A tyrosine flanked by two acidic residues lay on a strand of the target, a putative quinol monooxygenase from Actinomycetes. Together with a neighbouring helix, that strand formed the site addressed by a series of nanobody variants. Every structure and binding outcome described here was computed rather than measured.

Target sequence: MASISPAQPGKVIRFTAKPGRGDELFALCADASARSSAVDRSIISRSEDDPDTMWAMEWFISDEALAAQDADPSWDAVHEEIGALVTDYESVNVRAVYSHL

Starting nanobody: QLQLVESGGGLVQAGGSLRLSCTASGFTDWRGWFRQGPGKEREFVASIRRNGGSINYADSVKGRFTISRDNAKNTLYLQMNSLKSEDTAVYYCAAIITGNRSPMVSESDFKYWGKGTRVTVSS

Structure prediction before any mutation:
């Protein structure tokens, strides 16, 4: 597997689960990421200070693959499940600049 | 499925004020207001991100309308001041659970829609 290419699209996402629901949220997000054909690389990490807060860093195969997944209604159920588990959510679009893998 | 319910529409005199509400059945990252006047296509009015990072207004309402949210109640508000006859329309609440794009001002950006609430501005 080659390194992440320059300008590869990505997202940095922070999730805060409802109190005590962090394990459920993590399992849901990890499963969703693993099933995605658009995700090239994904790291989902837990905050050491708050087990209900998670950070996801995901890079996608291409802008086209990301747009196709965003438009695909088959993911609506997963988005609804995430919405049921979180008190907060923030996502930032990013572009890869450098990687050392 | 995520449901959106608008309320607060009614008859108001020109120059008056009205506040619309939209309650969501669950978490949403972005919500917005659109409106459709008699014989017109639906048009963007305002949108807001849950975390307060971005607020957008159509030029026709900027300075007169204010969008806001109460995240604890999953409720979106539209405060409409200095109302004009051209503001007469059915107002729709729209949302997406996870937002992947900005500026979130196009009808195609939003997946979930309420049934609307009617606002009539009389002279």
């Amino acid at each position: 597997m080659a390194s992440i290419s320059p300008a590869q699209p990505g997202k940095v996402i922070r999730f805060t689960a409802k109190p005590g629901r962090g394990d459920e949220l993590f399992a849901l997000c990890a499963d969703a990421s693993a099933r995605s054909s658009a995700v090239d690389r994904s790291i989902i990490s837990r905050s050491e200070d708050d087990p209900d807060t998670m950070w996801a860093m995901e890079w996608f195969i291409s802008d086209e693959a990301l747009a196709a997944q965003d438009a695909d209604p088959s993911w609506d159920a997963v988005h609804e499940e995430i919405g049921a588990l979180v008190t907060d959510y923030e996502s930032v679009n990013v572009r890869a600049v450098y990687s050392h893998l | 499925q995520l449901q959106l319910v608008e309320s607060g529409g009614g008859l108001v005199q020109a120059g008056g004020s009205l506040r619309l509400s939209c309650t969501a059945s669950g978490f949403t990252d972005w919500r917005g207001w659109f409106r459709q006047g008699p014989g017109k296509e639906r048009e963007f009015v305002a949108s807001i991100r849950r975390n307060g990072g971005s607020i957008n207004y159509a030029d026709s309402v900027k300075g007169r309308f204010t969008i806001s949210r109460d995240n604890a109640k999953n409720t979106l508000y539209l405060q409409m001041n200095s109302l004009k006859s051209e503001d007469t329309a059915v107002y729709y609440c729209a949302a997406i659970i996870t937002g992947n794009r900005s500026p979130m001002v196009s009808e195609s950006d939003f997946k979930y829609w309420g049934k609307g609430t009617r606002v009539t501005v009389s002279s």

Residues are numbered sequentially along each chain, without antibody conventions. In the starting design, which served as the first lead, binder Phe27, Asp29 and Thr98 surrounded target Tyr89, while binder Ile97, Lys111 and Tyr112 faced the helix carrying target Asp76, His79 and Glu80.

The first candidate, R49T/R101K, was predicted to be detrimental to binding. Binder Arg49 had hydrogen-bonded to the backbone of target Ser91, whereas Arg101 only grazed target Ala67 and Asp70. Threonine may have been too short to keep that bond, but the variant could not be placed reliably.

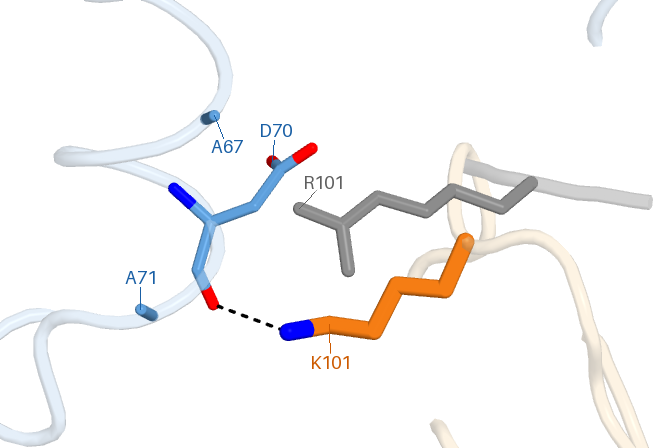
R101K is shown with the old side chain in gray, the new one in orange, and target Ala67, Asp70 and Ala71 in blue. Here and below, any dashes link polar atoms that lie close in one sampled model; the description keeps to bonds found in a majority of the models.

The R50N/I97V variant's computed affinity was lower than the current lead's. Binder Arg50 had bonded to the backbone of target Thr87, and Ile97 had rested against target His79 and Glu80. Both side chains became shorter, and no dependable pose emerged to separate their effects.

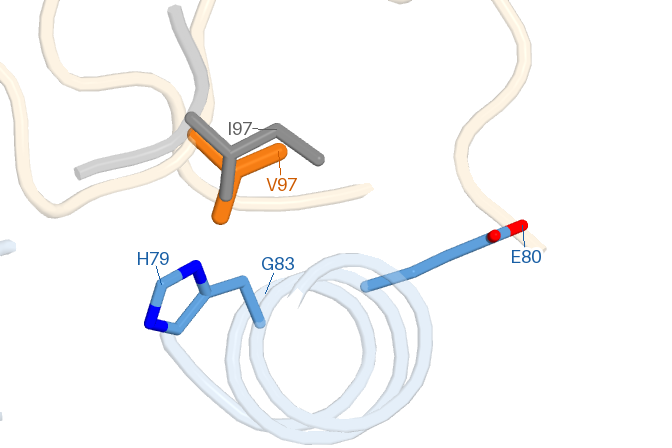
I97V is shown beside target His79, Glu80 and Gly83.

Under I97L/N100S, the interface was expected to weaken. Besides reshaping the side chain facing the helix, this pair altered binder Asn100, whose backbone had bonded to target Asn93. Serine could in principle do the same, but the binding geometry was uncertain.

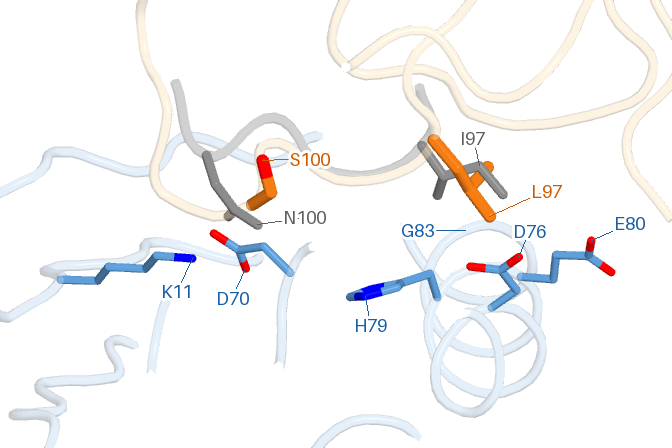
I97L/N100S is overlaid on the earlier pose, near target Lys11, Asp70, His79 and Glu80.

By prediction, I97P/R101S would make binding weaker. Proline restricts the backbone and may have distorted the binder loop lying against target His79 and Glu80. With no trustworthy pose, the serine's contribution could not be read.

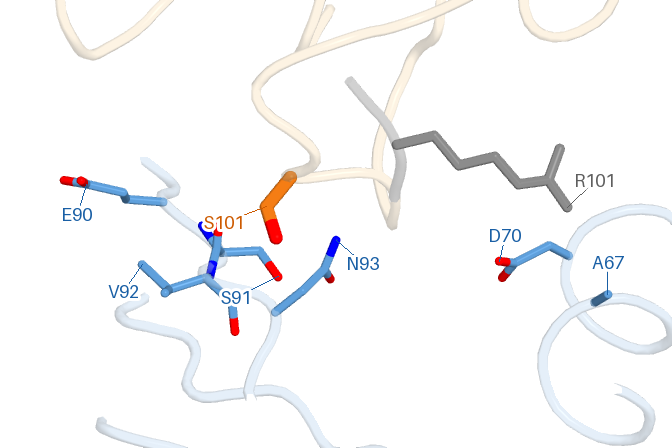
R101S is overlaid on the earlier pose, near target Ala67, Asp70, Ser91 and Asn93.

I97L alone was modelled as detrimental and left the nanobody without a convincing placement. Leucine matches isoleucine in size and is similarly hydrophobic, so the fit against target His79 and Glu80 seemingly depended on where the side chain branched.

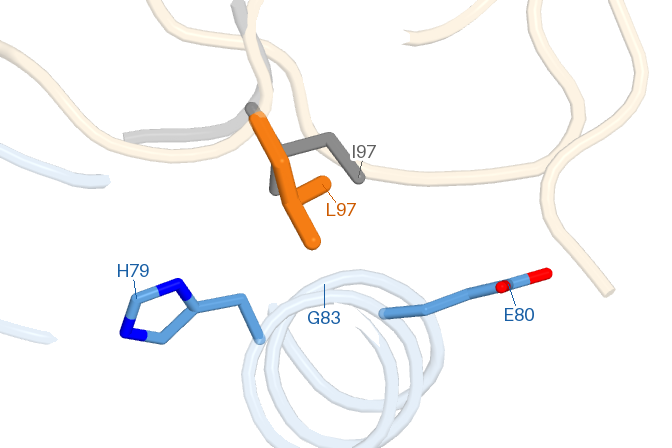
I97L appears with target His79, Glu80 and Gly83.

For R49G/I97T, predicted affinity fell below that of the current lead. Glycine removed the side chain that had reached target Ser91, and threonine put a smaller, polar group at the position facing the helix. Either could have contributed, as the pose was unresolved.

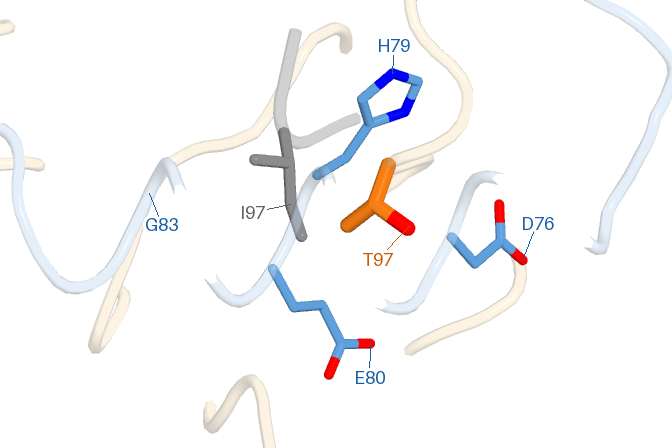
I97T appears with target Asp76, His79, Glu80 and Gly83.

With I97S, the modelled interface became weaker, and no reliable arrangement was found. Serine probably lacked the hydrocarbon surface that isoleucine had laid against target His79 and Glu80.

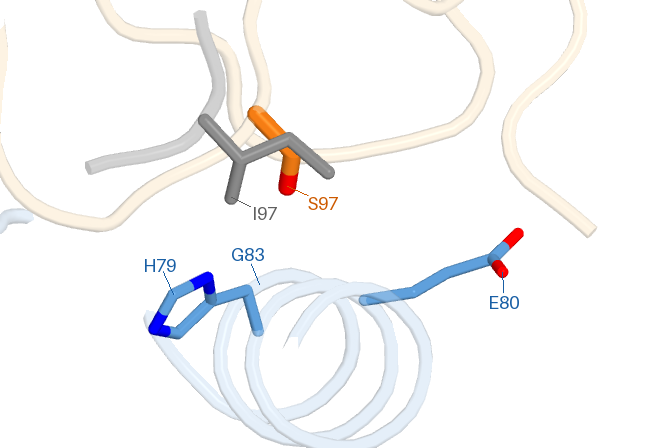
I97S is drawn beside target His79, Glu80 and Gly83.

R49Y/Y112R was predicted to weaken binding. It replaced the binder's hydrogen-bond partners for the target's Ser91 backbone and Glu80. Arginine might seem suited to a glutamate, but no credible pose supported that pairing, and the starting design remained the current lead.

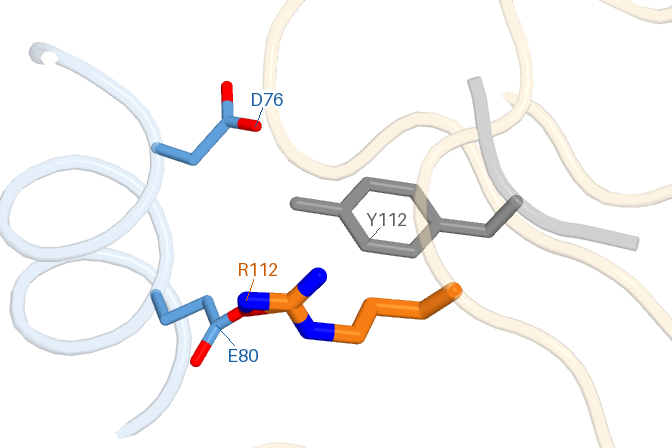
Y112R is drawn beside target Asp76 and Glu80.

R31M/R101S was computed to benefit binding and became the current lead. Where Arg101 had merely brushed the target, Ser101 nestled against target Lys11 and Ser91 and hydrogen-bonded to Asn93. The backbone of binder Gly99 gained a bond to target Tyr89, although Ile97 lost touch with target His79. The smaller serine may have let the loop settle along the strand. Binder position 31 made no steady target contact before or after, but an indirect contribution could not be excluded.

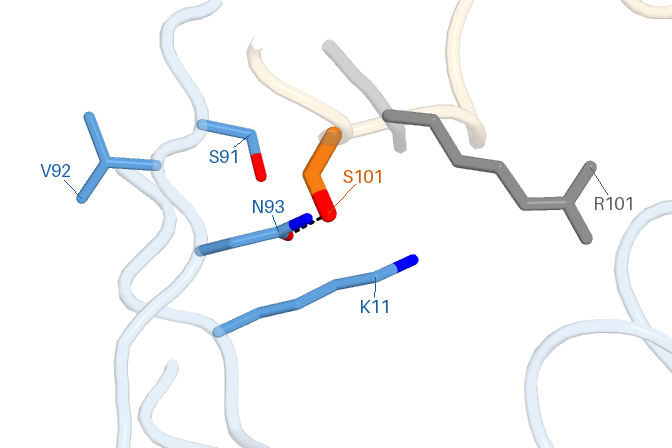
R101S is shown with target Lys11, Ser91, Val92 and Asn93, the old binder overlaid on the new pose.

The predicted affinity of T98Q/S101T was far lower than the current lead's. Binder Thr98 had bonded to target His79 while touching Tyr89, and Ser101 had fitted beside target Lys11 and Ser91. Both replacements were larger, suggesting crowding, though the pose was too uncertain to show it.

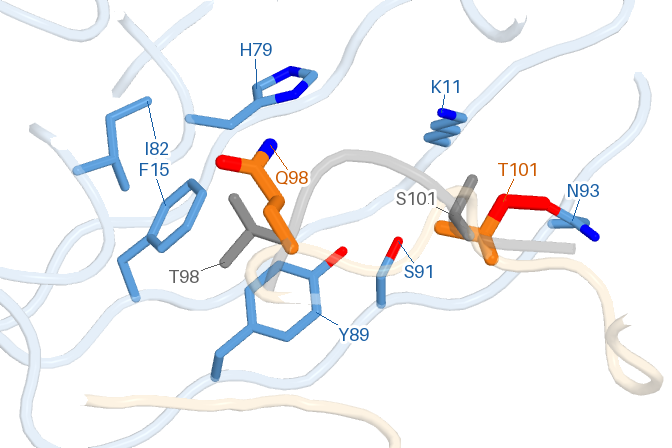
T98Q/S101T appears with target Lys11, His79, Tyr89, Ser91 and Asn93.

Under N51E/I97R, the interface was predicted to become weaker. Binder Arg97 gained a salt bridge to target Glu80 and a bond to the Gly83 backbone. However, binder Asn51 had bonded to target Asp88 and the Tyr89 backbone, and Glu51 instead put a negative charge beside Asp88. Binder Lys111 also lost its salt bridge to target Asp76. These costs plausibly outweighed the gains.

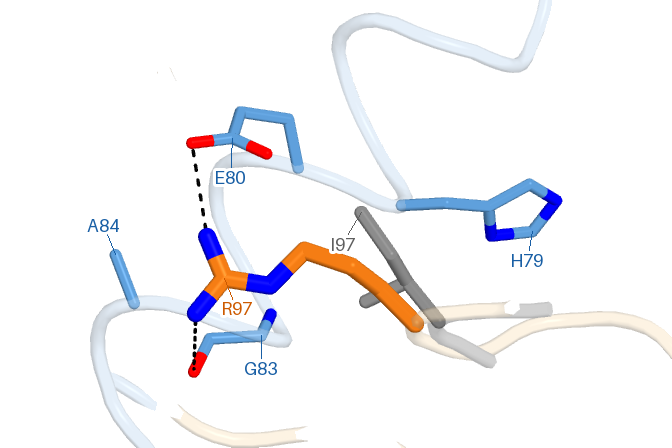
I97R appears with target His79, Glu80, Gly83 and Ala84.

According to the prediction, I97Q/G99Y would make binding much weaker. Binder Ile97 had leaned on target Glu80, and Gly99 had come close enough for backbone bonds to target Lys11 and Tyr89. An aromatic ring may not have fitted there, but the paired mutations and doubtful pose left the cause open.

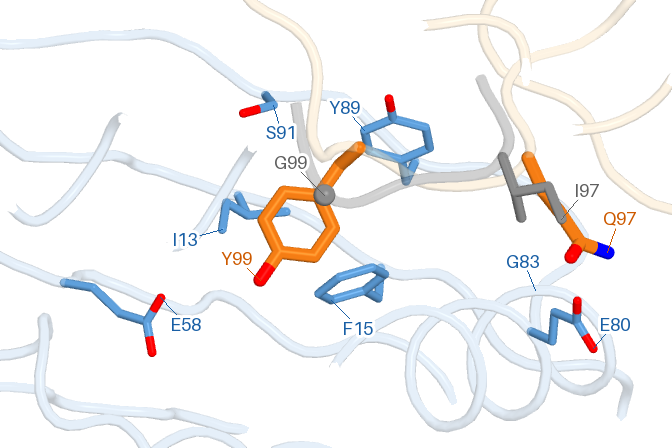
I97Q/G99Y is shown among target Ile13, Phe15, Glu80 and Tyr89.

G99S was detrimental to predicted binding. The binder's backbone kept its bond to target Tyr89 but lost the one to Lys11. Even a small side chain seemed to disturb the close approach that glycine allowed.

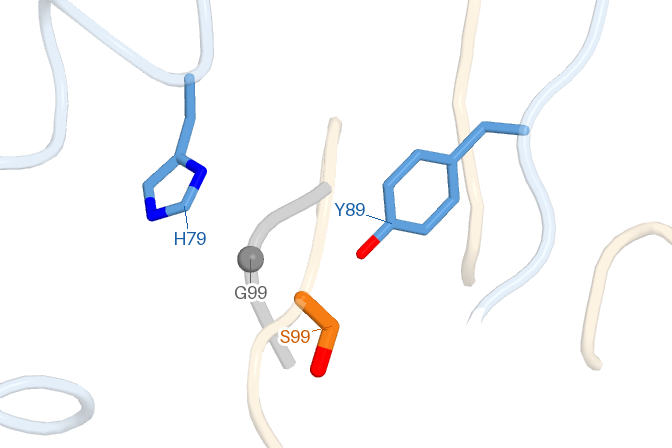
G99S is shown with target His79 and Tyr89.

The D29Y candidate had higher computed affinity and became the current lead. Binder Asp29 had simply touched target Tyr89, whereas Tyr29 lay against both Tyr89 and Glu90 and hydrogen-bonded to Glu90 and the Ser91 backbone. Binder Arg49 traded its Ser91 bond for a salt bridge to target Glu90, which binder Asn51 also engaged. Replacing a negative charge with a longer hydrogen-bond donor apparently suited this acidic strand.

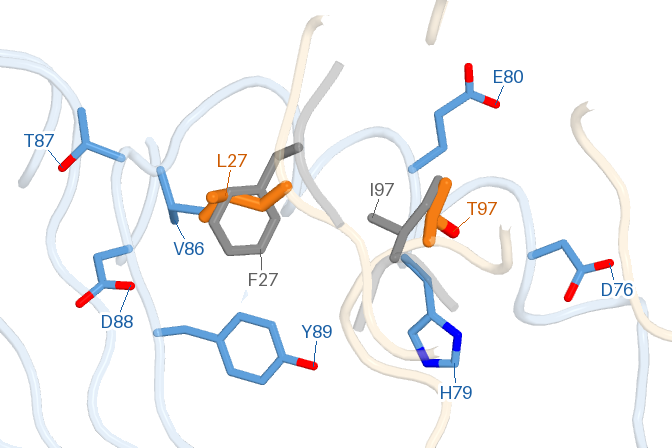
D29Y is shown with target Tyr89, Glu90 and Ser91.

Under K111R/Y112K, the modelled interface grew stronger, and both mutations were carried forward. Binder Arg111 preserved the salt bridge to target Asp76 and added bonds to the backbones of Asp70 and Ala71, as arginine's several donors permit. Binder Lys112 replaced a hydrogen bond to target Glu80 with a salt bridge. Elsewhere, the backbone of binder Leu2 bonded to Glu80, and Thr98 reached target Ile82. Neither mutation could be credited alone.

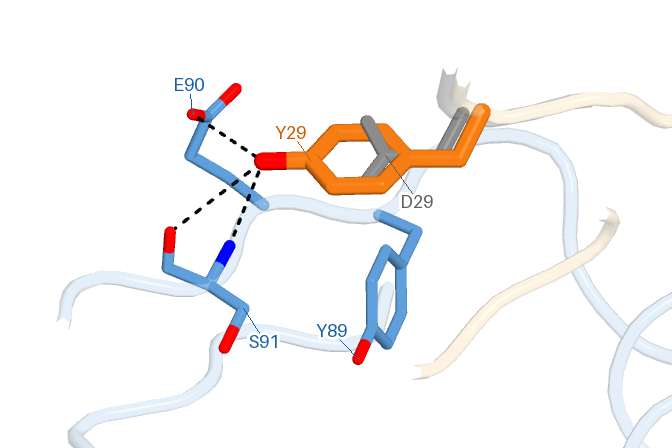
K111R/Y112K is not yet present in this view.



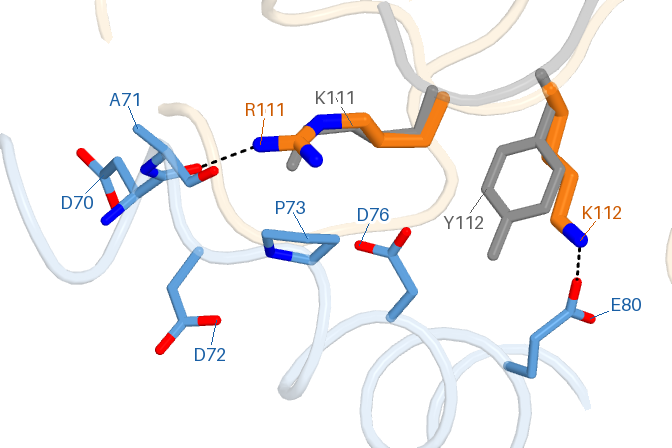
K111R/Y112K appears with target Asp70, Ala71, Asp76 and Glu80.

Y29M/T98V was expected to make binding far weaker. Binder Met29 still touched target Tyr89 and Glu90, and Val98 touched target His79, Ile82 and Tyr89, but the hydrogen bonds at both positions vanished. So did the salt bridge from binder Arg50 to target Asp88 and the bond from binder Gly99 to Tyr89. Hydrophobic contact seemingly could not replace the pair of hydroxyl groups.

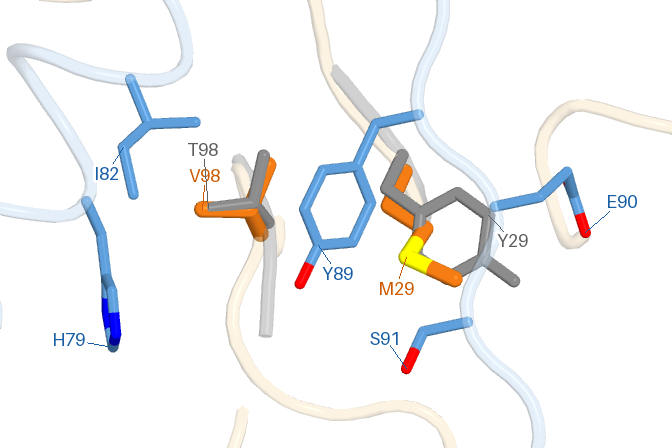
Y29M/T98V appears with target His79, Ile82, Tyr89, Glu90 and Ser91.

F27N was predicted to be severely detrimental, leaving no reliable pose. The binder's phenyl ring had spanned target Gly83 and Val86 through Tyr89, a broad patch that a small polar amide probably could not cover.

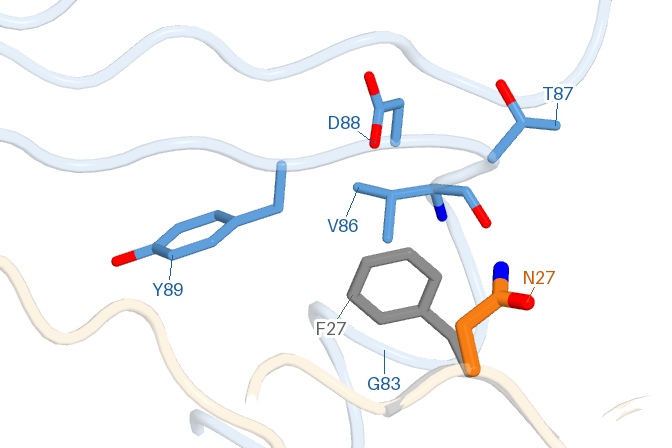
F27N is overlaid on the earlier pose, near target Gly83 and Val86 through Tyr89.

The computed affinity of Y29D/R50I was far below the current lead's. Binder Asp29 retained only its contact with target Tyr89, and Ile50 scarcely reached target Asp88, where arginine had formed a salt bridge. Binder Arg49 returned from target Glu90 to the Ser91 backbone, and Asn51 lost its bonds to both acids. The loss of this polar network likely explained the result.

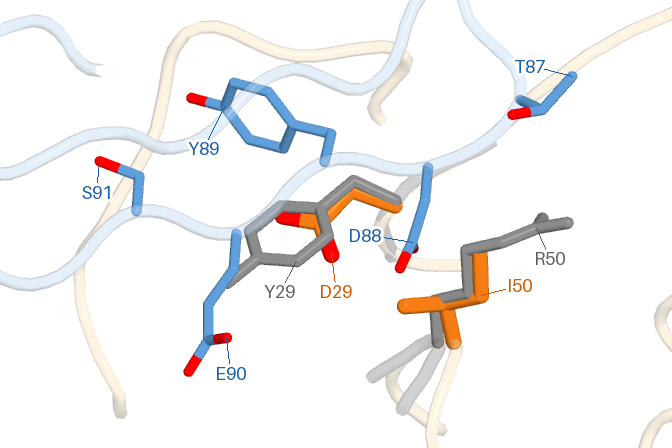
Y29D/R50I is drawn beside target Thr87 through Ser91.

The best design overall combined D29Y/R31M/R101S/K111R/Y112K. Its interface was modelled with confidence, and its predicted binding was far better than that of the starting nanobody.

Final nanobody: QLQLVESGGGLVQAGGSLRLSCTASGFTYWMGWFRQGPGKEREFVASIRRNGGSINYADSVKGRFTISRDNAKNTLYLQMNSLKSEDTAVYYCAAIITGNSSPMVSESDFRKWGKGTRVTVSS

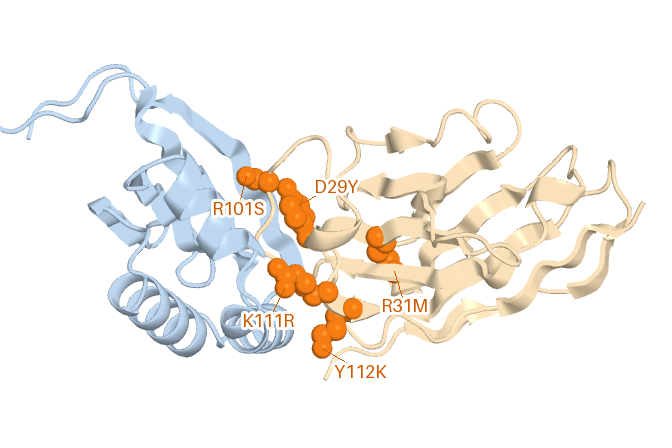
The whole complex is shown with the target pale blue, the binder pale orange, and side chains that differ from the start as orange spheres.

The predictions favored a binder that surrounded target Tyr89 and complemented the acids nearby. Along the strand, this meant a broad aromatic ring at binder position 27, a tyrosine able to both pack and hydrogen-bond at 29, and the donors Arg49, Arg50 and Asn51 facing target Asp88 and Glu90. In the binder's long loop, they favored isoleucine at 97, threonine at 98 for target His79, glycine at 99 for backbone bonding, and a small serine at 101, whose gain came together with Met31. Positive side chains at binder positions 111 and 112 suited target Asp76 and Glu80. The predictions argued against negative charges facing the acidic strand, reshaping position 97, adding bulk at 99, or trading hydrogen-bonding side chains for purely hydrophobic ones.